# A minibinder against a DinB family protein

The starting design is a helical minibinder of 75 residues that rests helices 1 and 3 and its C-terminal tail on its target, a DinB family protein from Ignavibacteriota. All structures and binding effects described here are predicted by computation rather than measured in a laboratory.

Target sequence: MEFETYDILFGKKLDSLKEELLAYKNEEDIWKLHGDIKNTPANLAMHLCGNLKHFFGAIIGNTGYERNRDYEFTVKDLSRDEIVKEIESTKEAIMPVLKSLSLDDLNKKYPTDDFGENLTVGWVITGLGYHLGYHLGQINYHRRMFNY

Starting design: SDESDEEIAEKLIDLLDELEEEFLQGNELNDDLVEEVETYIEKIKNPEIKAVFQYMLKFLKYMFENGDGDDFFNF

Predicted structure:
């Protein structure tokens, strides 16, 4: 099945996430907070990777990935290039799974109740894509402020 | 005079991106834009492609109904 339409929510957005991190003039700014901002861009990027690898890769794709959500928000000792490699690994983990899904697969019940009862795979996948877009928007605005 | 699914999908991508941006900027749901998206979705012939755009519109509408992304994207 062709899922080029979902590429706008995942593949292209993951590429944009890499580009946002690489576009910081000062690499260290990806770890900085300002005002009431709760999460650094670096931690948000790691969060998006763990989120997708788990809810898409492991739950739907049976990849065997074991998520550590606390690590996503507490890690502080990664280079920008290490985070970029994590994003690339995430894309490699989820894009084959996305391409393998059929219309019937989208309409099946999502295997867990983490997002609510009786939700479809299609609903959860779409939400994961917009979740990626939501944090990408937060990172974009942070970058524009710090790259001043 | 019939547009291909690819041509319709390109228009739908642009319209859905506009809706997503409206949400991110804190604007209200644009009912005219929703109607335009619905009109183009109905023209899609391939049921797999149609279903994906239906999910995207449905989820965007849900996002506008539930407001704060920090609250409902906590996963």
């Amino acid at each position: 099945m062709e899922f080029e339409t979902y590429d706008i929510l995942f593949g292209k957005k993951l590429d944009s996430l890499k580009e946002e991190l690489l576009a910081y003039k000062n690499e260290e700014d990806i770890w900085k907070l300002h005002g009431d901002i709760k999460n650094t861009p670096a931690n948000l990027a790691m969060h998006l990777c763990g989120n997708l690898k788990h809810f898409f890769g492991a739950i739907i794709g049976n990849t065997g990935y074991e998520r550590n959500r606390d690590y996503e928000f507490t890690v502080k000792d990664l280079s920008r290039d290490e985070i970029v490699k994590e994003i690339e690994s995430t894309k490699e983990a989820i894009m084959p799974v996305l391409k393998s899904l059929s219309l019937d697969d989208l309409n099946k019940k999502y295997p867990t109740d983490d997002f609510g009862e009786n939700l479809t795979v299609g609903w959860v996948i779409t939400g994961l894509g917009y979740h990626l877009g939501y944090h990408l928007g937060q990172i974009n605005y942070h970058r524009r402020m710090f790259n001043y | 005079s019939d547009e291909s699914d690819e041509e319709i999908a390109e228009k739908l991508i642009d319209l859905l991106d506009e809706l997503e941006e409206e949400f991110l900027q804190g604007n209200e749901l644009n009912d005219d834009l929703v109607e335009e998206v619905e009109t183009y979705i109905e023209k899609i012939k391939n049921p797999e492609i149609k279903a994906v755009f239906q999910y995207m519109l449905k989820f965007l509408k849900y996002m506008f109904e539930n407001g704060d992304g920090d609250d409902f994207f906590n996963f």

Binder helix 3 lays Tyr55, Phe59 and Met63 along the target helix bearing Trp123 and Tyr130. On helix 1, binder Glu20 forms a salt bridge with target Lys13, while the tail passes target Tyr134 and ends beside target Phe115. Each trial makes substitutions in the current lead, the best binder so far, beginning with this design.

## The target's aromatic face

What happens when p.Glu20Ser, p.Tyr55Leu, p.Tyr62Trp and p.Asp70Phe are combined?

Predicted affinity decreases sharply. Binder Ser20 gives up the salt bridge to target Lys13, and binder Leu55, lacking a hydroxyl, loses the hydrogen bonds to target Leu106, Asn107 and Thr120. Binder Phe70 loses those to target Tyr134 and Gln138. Binder Trp62 still meets target Trp123, but the binder as a whole shifts.

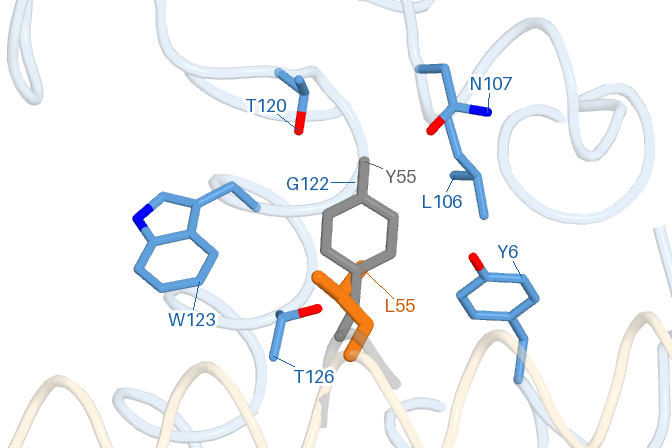
Substitution p.Tyr55Leu, with the old side chain gray, the new one orange and target residues, including Asn107, Thr120 and Trp123, blue. In every panel, a dashed line is a polar contact in that particular model; only those that persist from model to model count as bonds in the text.

How does p.Leu16Met in helix 1 fare with p.Met63Gln in helix 3?

The variant is predicted to bind far worse and cannot be placed reliably on the target. In the current lead, binder Leu16 grazes target Tyr130 and binder Met63 rests against it. A polar amide may suit that ring less well than methionine does.

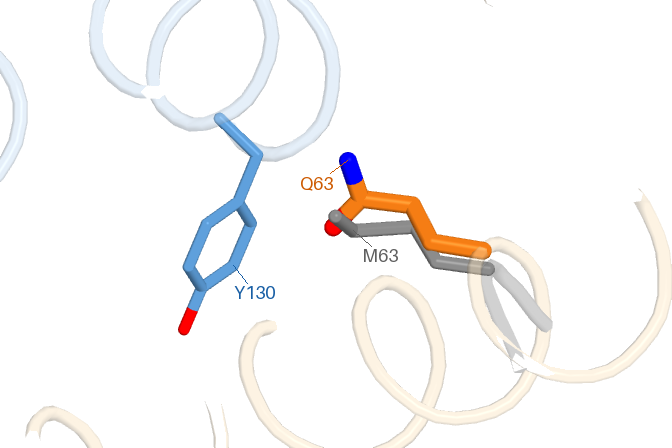
Substitution p.Met63Gln beside target Tyr130, with the variant laid onto the earlier design's pose.

What follows from p.Tyr55Gly in helix 3 and p.Phe73Tyr in the tail?

Binding is much less likely, by the model, and no dependable arrangement emerges. Glycine removes the ring that lies against target Trp123 and may loosen the helix. Binder Tyr73 adds a hydroxyl where phenylalanine fits among target Tyr130, His131 and Tyr134. Either substitution could be responsible.

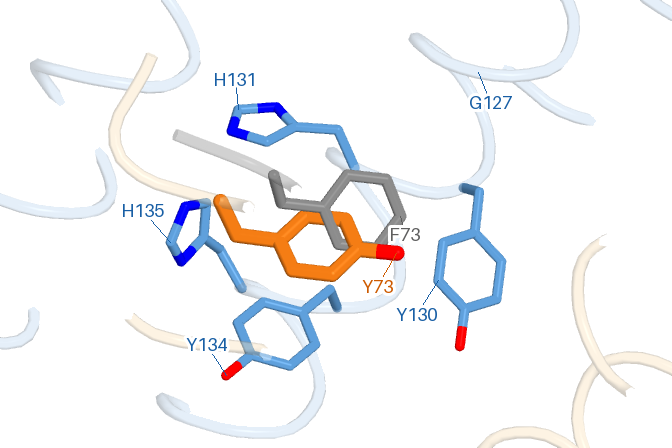
Substitution p.Phe73Tyr among target Tyr130, His131 and Tyr134.

What do p.Glu48Arg, p.Tyr55Arg, p.Met63Ala and p.Phe75Met do together?

The result is far inferior by the score. Binder Arg48 gains a salt bridge to target Glu2, but binder Arg55 leaves target Trp123 and Thr126, and the short binder Ala63 no longer reaches target Tyr130. Binder Met75 loses target Leu128 and His131, and binder Asp70 loses its hydrogen bonds. The new charge pair apparently cannot offset these losses.

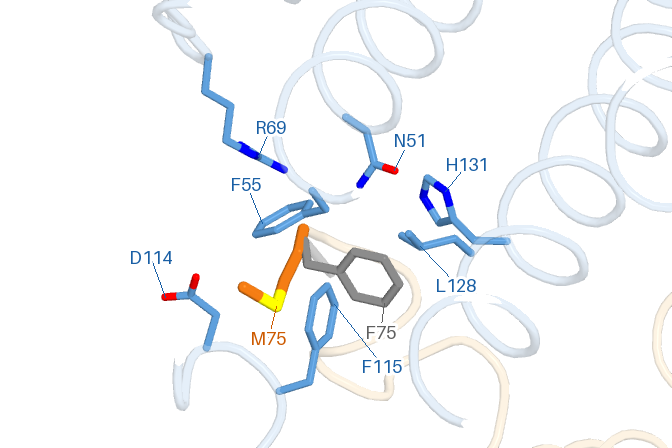
Substitution p.Phe75Met near target Phe55, Phe115, Leu128 and His131.

## Where helices 1 and 3 meet the target

What is the effect of p.Glu20Asp with p.Lys58Met?

The pair is expected to reduce affinity greatly. Binder Asp20 keeps its charge and touches target Tyr130 but loses the salt bridge to target Lys13, probably because it is one carbon shorter. On helix 3, binder Met58 only brushes target Trp123, where lysine lies against the ring.

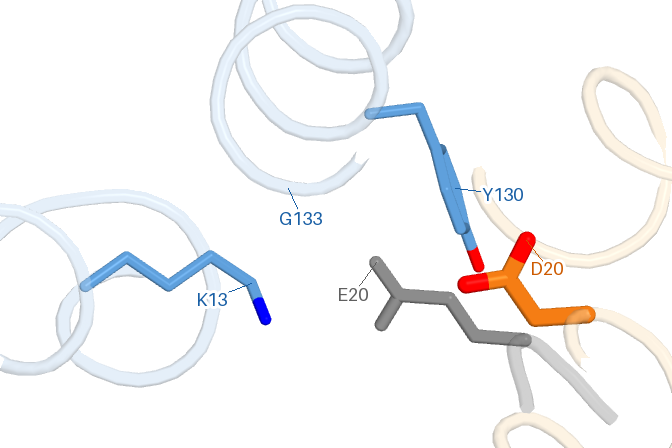
Substitution p.Glu20Asp with target Lys13, Tyr130 and Gly133.

How does the design respond to p.Leu24Phe with p.Met63Gln?

It is predicted to bind much worse, and its position becomes uncertain. The larger binder Phe24 might crowd target Tyr134, which leucine contacts. Both trials containing p.Met63Gln end alike, casting suspicion on glutamine, though neither tests it alone.

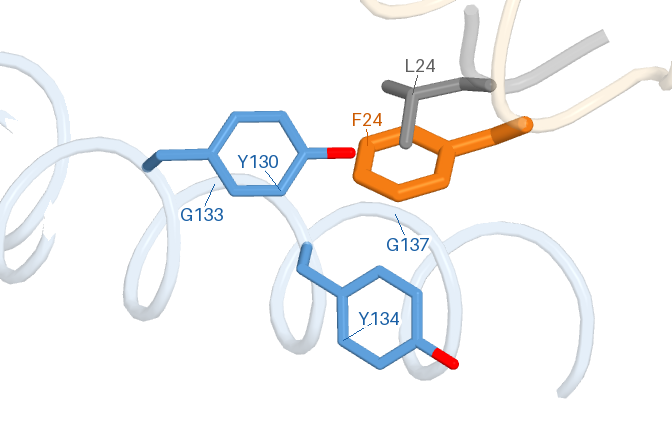
Substitution p.Leu24Phe near target Tyr130, Tyr134 and Gly137.

What comes of p.Leu24Met with p.Glu48Lys?

Predicted affinity increases, and both substitutions enter the current lead. The flexible binder Met24 keeps target Tyr134 and also reaches Gly137. Binder Lys48 stays against target Leu103 and donates a hydrogen bond to the backbone of target Leu101, which a glutamate side chain cannot do. Either gain may outweigh binder Met56 parting from target Thr5.

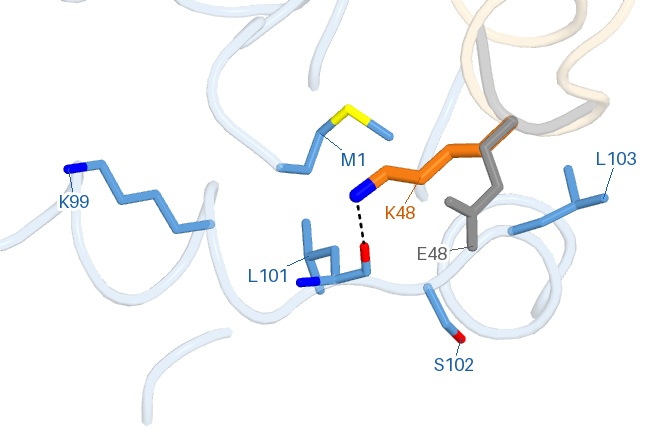
Substitution p.Glu48Lys beside target Leu101, Ser102 and Leu103.

## Helix 3 and the edges of the interface

Where do p.Asn46Val, p.Ala51Leu, p.Met56Asn and p.Phe75Leu take the design?

This variant is superior by the score and becomes the current lead, carrying all four forward. Binder Leu51 extends to target Leu103 and Leu106, a hydrophobic patch that alanine hardly reaches. Binder Asn56 trades target Ile8 and Leu9 for contact with Thr126 and a hydrogen bond to Tyr130.

Binder Leu75 moves from target Leu128 and His131 toward Phe55 and Asp114, its backbone bonding to target Asn51, Arg67 and Arg69 in place of His47. Binder Lys48 gains a salt bridge to target Glu4, while binder Val46 makes no lasting contact. No single substitution can take the credit.

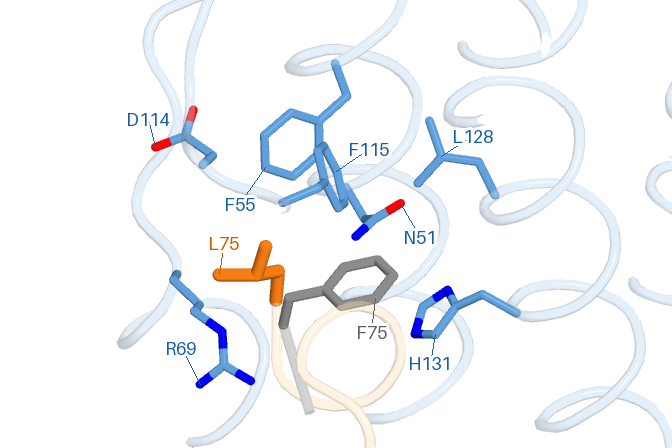
Substitution p.Phe75Leu among target Asn51, Phe55, Arg69 and Phe115.

What about p.Ala9Phe in helix 1 with p.Asp68Glu in the tail?

They are expected to reduce affinity. Binder Phe9 loses alanine's contact with target Phe3, perhaps because the ring is too bulky, and the salt bridge from binder Lys48 to target Glu4 disappears. Binder Glu68 preserves aspartate's hydrogen bond to target Tyr134, so the visible losses lie at the target's N-terminus.

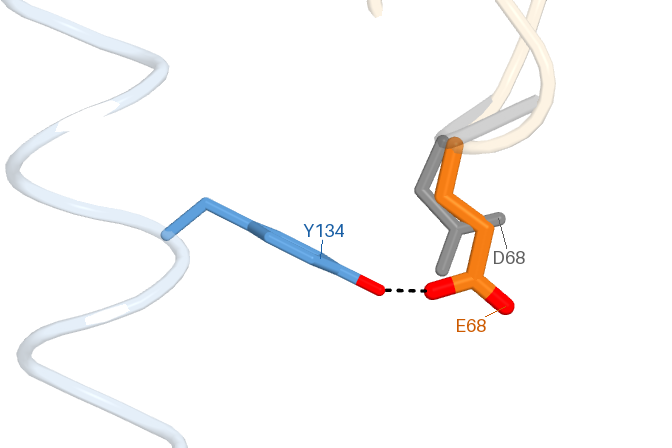
Substitution p.Asp68Glu beside target Tyr134.

How do the helix 3 neighbours p.Phe59Asn and p.Leu60Phe perform?

The variant is far less likely to bind, by the model, which finds no convincing placement. Binder Phe59 spans target Trp123, Thr126, Gly127 and Tyr130, a surface that a small polar asparagine probably cannot cover. Binder Phe60 may also crowd target Tyr130, where leucine fits.

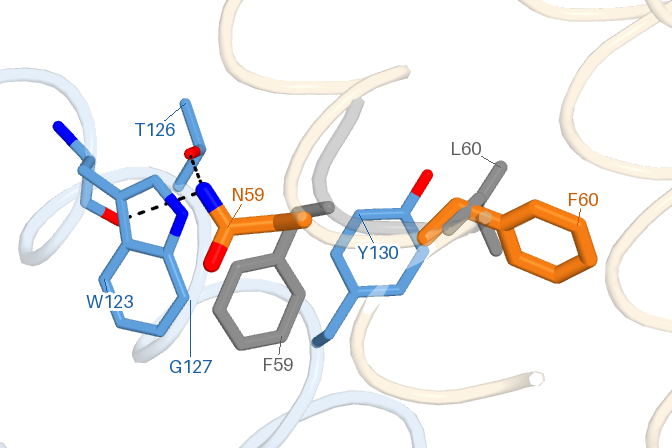
Substitutions p.Phe59Asn and p.Leu60Phe with target Trp123, Thr126, Gly127 and Tyr130.

What results from p.Glu6Asp in helix 1 with p.Lys58Phe in helix 3?

Predicted affinity decreases steeply. Binder Asp6 retains target Phe3, but binder Phe58 only skims target Trp123, suggesting that a rigid ring cannot follow lysine's flexible path. Binder Lys48 also loses target Glu4 and Leu106.

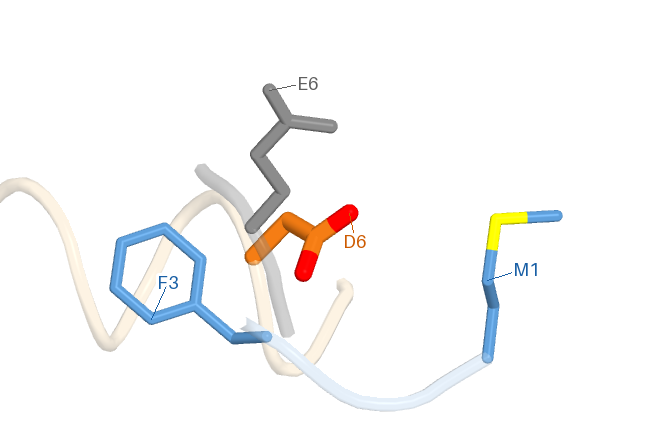
Substitution p.Glu6Asp near target Met1 and Phe3.

And if p.Glu6Asp comes with p.Lys58Leu?

This design is predicted to bind worse than the current lead. Binder Leu58 maintains contact with target Trp123, which may explain why it costs less than phenylalanine. Binder Asp6 now sits near the like charge of target Glu4, which loses its salt bridge to binder Lys48.

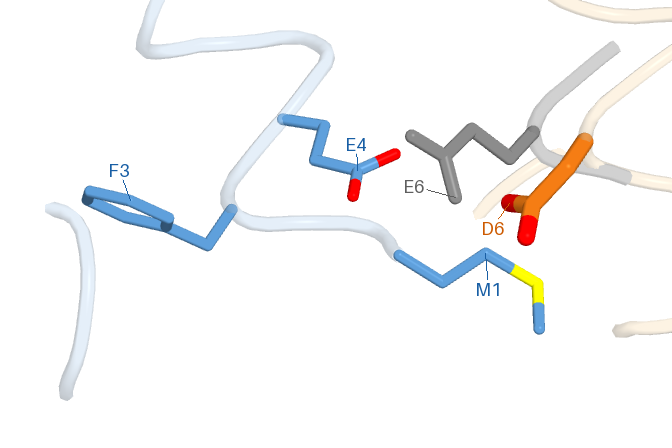
Substitution p.Glu6Asp with target Met1, Phe3 and Glu4.

## The C-terminal tail and helix 3

What is the outcome of p.Pro47Val, p.Leu60Tyr, p.Phe72Leu and p.Leu75Phe?

The combination is markedly inferior by the score. Binder Leu72 abandons the patch of target Phe115, Trp123, Val124 and Gly127 that the broader phenylalanine covers. Binder Tyr60 scarcely meets target Tyr130, and binder Phe75 loses backbone hydrogen bonds to target Arg67 and Arg69. Closer contact between binder Val47 and target Leu103 seems too little compensation.

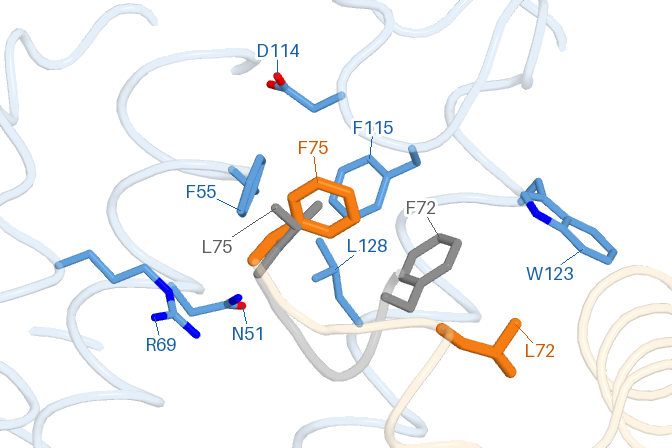
Substitutions p.Leu75Phe and p.Phe72Leu near target Phe55, Phe115 and Trp123.

How do p.Phe53Tyr, p.Asn56Ser, p.Met63Ser and p.Leu75Ile work out?

They are expected to reduce affinity substantially. Binder Tyr53 keeps target Thr5, but both serines appear too short: binder Ser56 loses the hydrogen bond to target Tyr130, and binder Ser63 loses that ring altogether. Binder Ile75 packs much as leucine does but lacks the backbone bond to target Asn51.

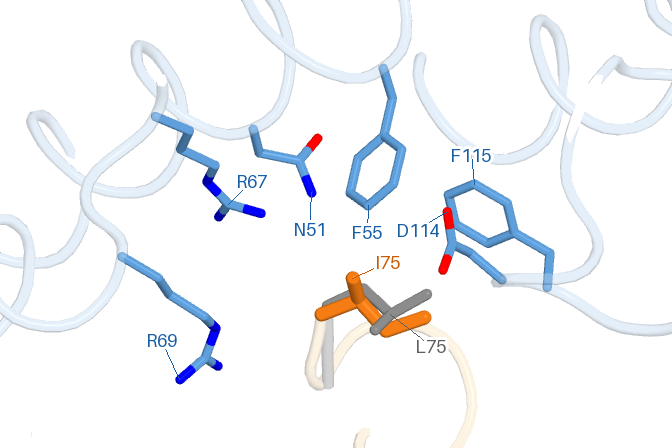
Substitution p.Leu75Ile among target Asn51, Phe55, Arg67 and Arg69.

What happens when p.Lys48Glu accompanies p.Leu75Ile?

Binding is predicted to be far worse. Reversing the charge at binder position 48 removes the salt bridge to target Glu4 and the hydrogen bond to target Leu101. Binder Ile75 retains its packing but loses its backbone hydrogen bonds, possibly because branching near the backbone restricts the tail.

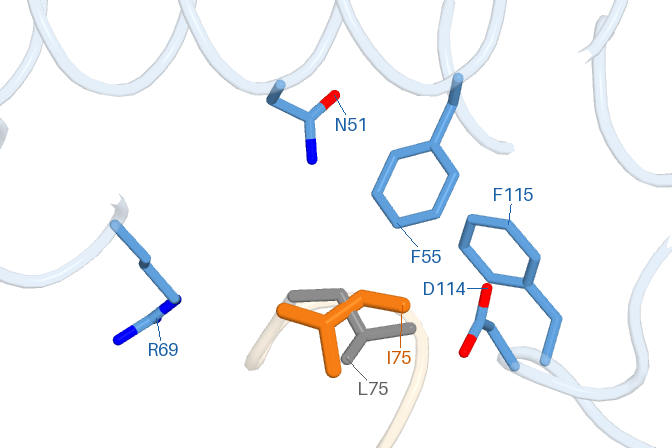
Substitution p.Leu75Ile beside target Phe55, Asp114 and Phe115.

What do p.Asp68Thr and p.Leu75Phe do in the tail?

Predicted affinity is essentially unchanged, and the current lead stays. Binder Thr68 lets go of target Tyr134, and binder Phe72 loses much of its packing. Binder Phe75 regains target Leu128 and His131, while binder Phe73 picks up target Tyr130, so gains and losses plausibly cancel.

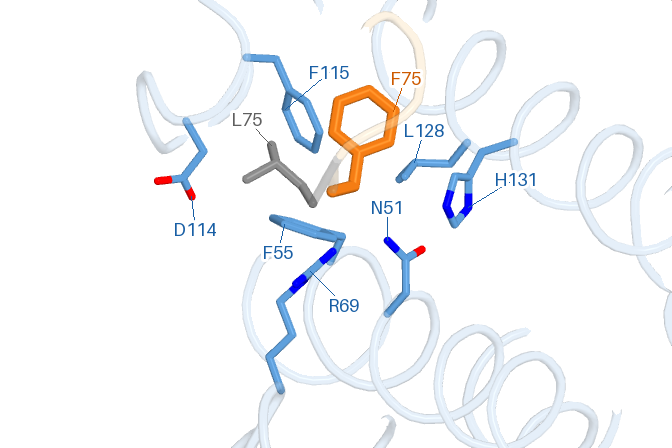
Substitution p.Leu75Phe with target Arg69, Phe115, Leu128 and His131.

How does helix 3 respond to p.Ile49Leu and p.Phe59Tyr?

The variant is less likely to bind, by the model. Binder Leu49 keeps target Phe3 but loses Thr5, and binder Asp68 parts from target Tyr134. Binder Tyr59 touches the same residues as phenylalanine, so its contacts reveal no cost of the added hydroxyl.

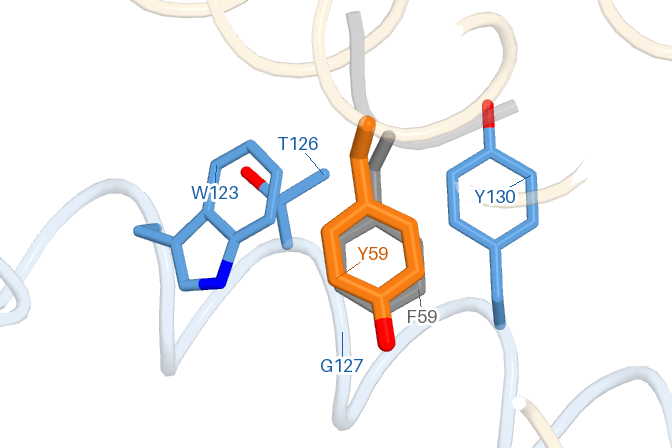
Substitution p.Phe59Tyr against target Trp123, Thr126, Gly127 and Tyr130.

## The interface as a whole

The best design overall carries p.Leu24Met, p.Asn46Val, p.Glu48Lys, p.Ala51Leu, p.Met56Asn and p.Phe75Leu. It is predicted to bind better than the starting design, and its interface is modelled with confidence.

Final design: SDESDEEIAEKLIDLLDELEEEFMQGNELNDDLVEEVETYIEKIKVPKIKLVFQYNLKFLKYMFENGDGDDFFNL

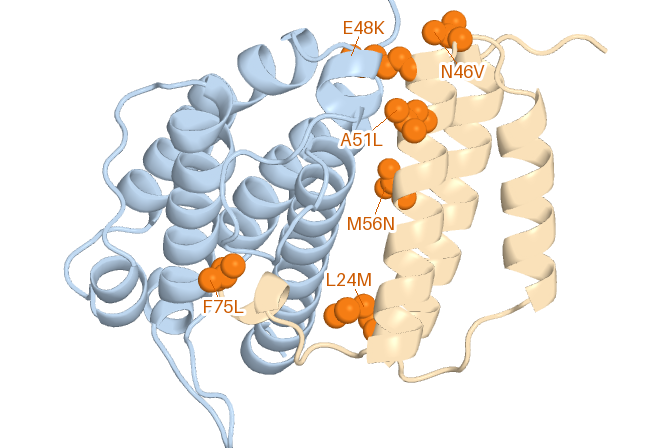
The final complex, with the target pale blue, the binder pale orange and side chains that differ from the start as orange spheres.

Because substitutions always come in groups, preferences at single positions are inferences. The predictions favor covering the target's Trp123 to Tyr134 stretch with binder aromatics at Tyr55, Phe59, Phe72 and Phe73, supported by nonpolar Met24, Leu60 and Met63 and a flexible Lys58. Binder Leu51 suits the neighbouring leucine patch.

They also favor polar groups with sufficient reach: binder Glu20 to target Lys13, binder Lys48 to target Glu4, and binder Asn56 to target Tyr130. At binder position 75, leucine or phenylalanine appears acceptable, with the backbone free to form hydrogen bonds.

In the binder, the predictions argue against small or polar residues at 59 and 63, replacing Tyr55, shortening Glu20, a negative charge at 48, isoleucine at 75, and aromatic rings at 9, 24, 58 and 60.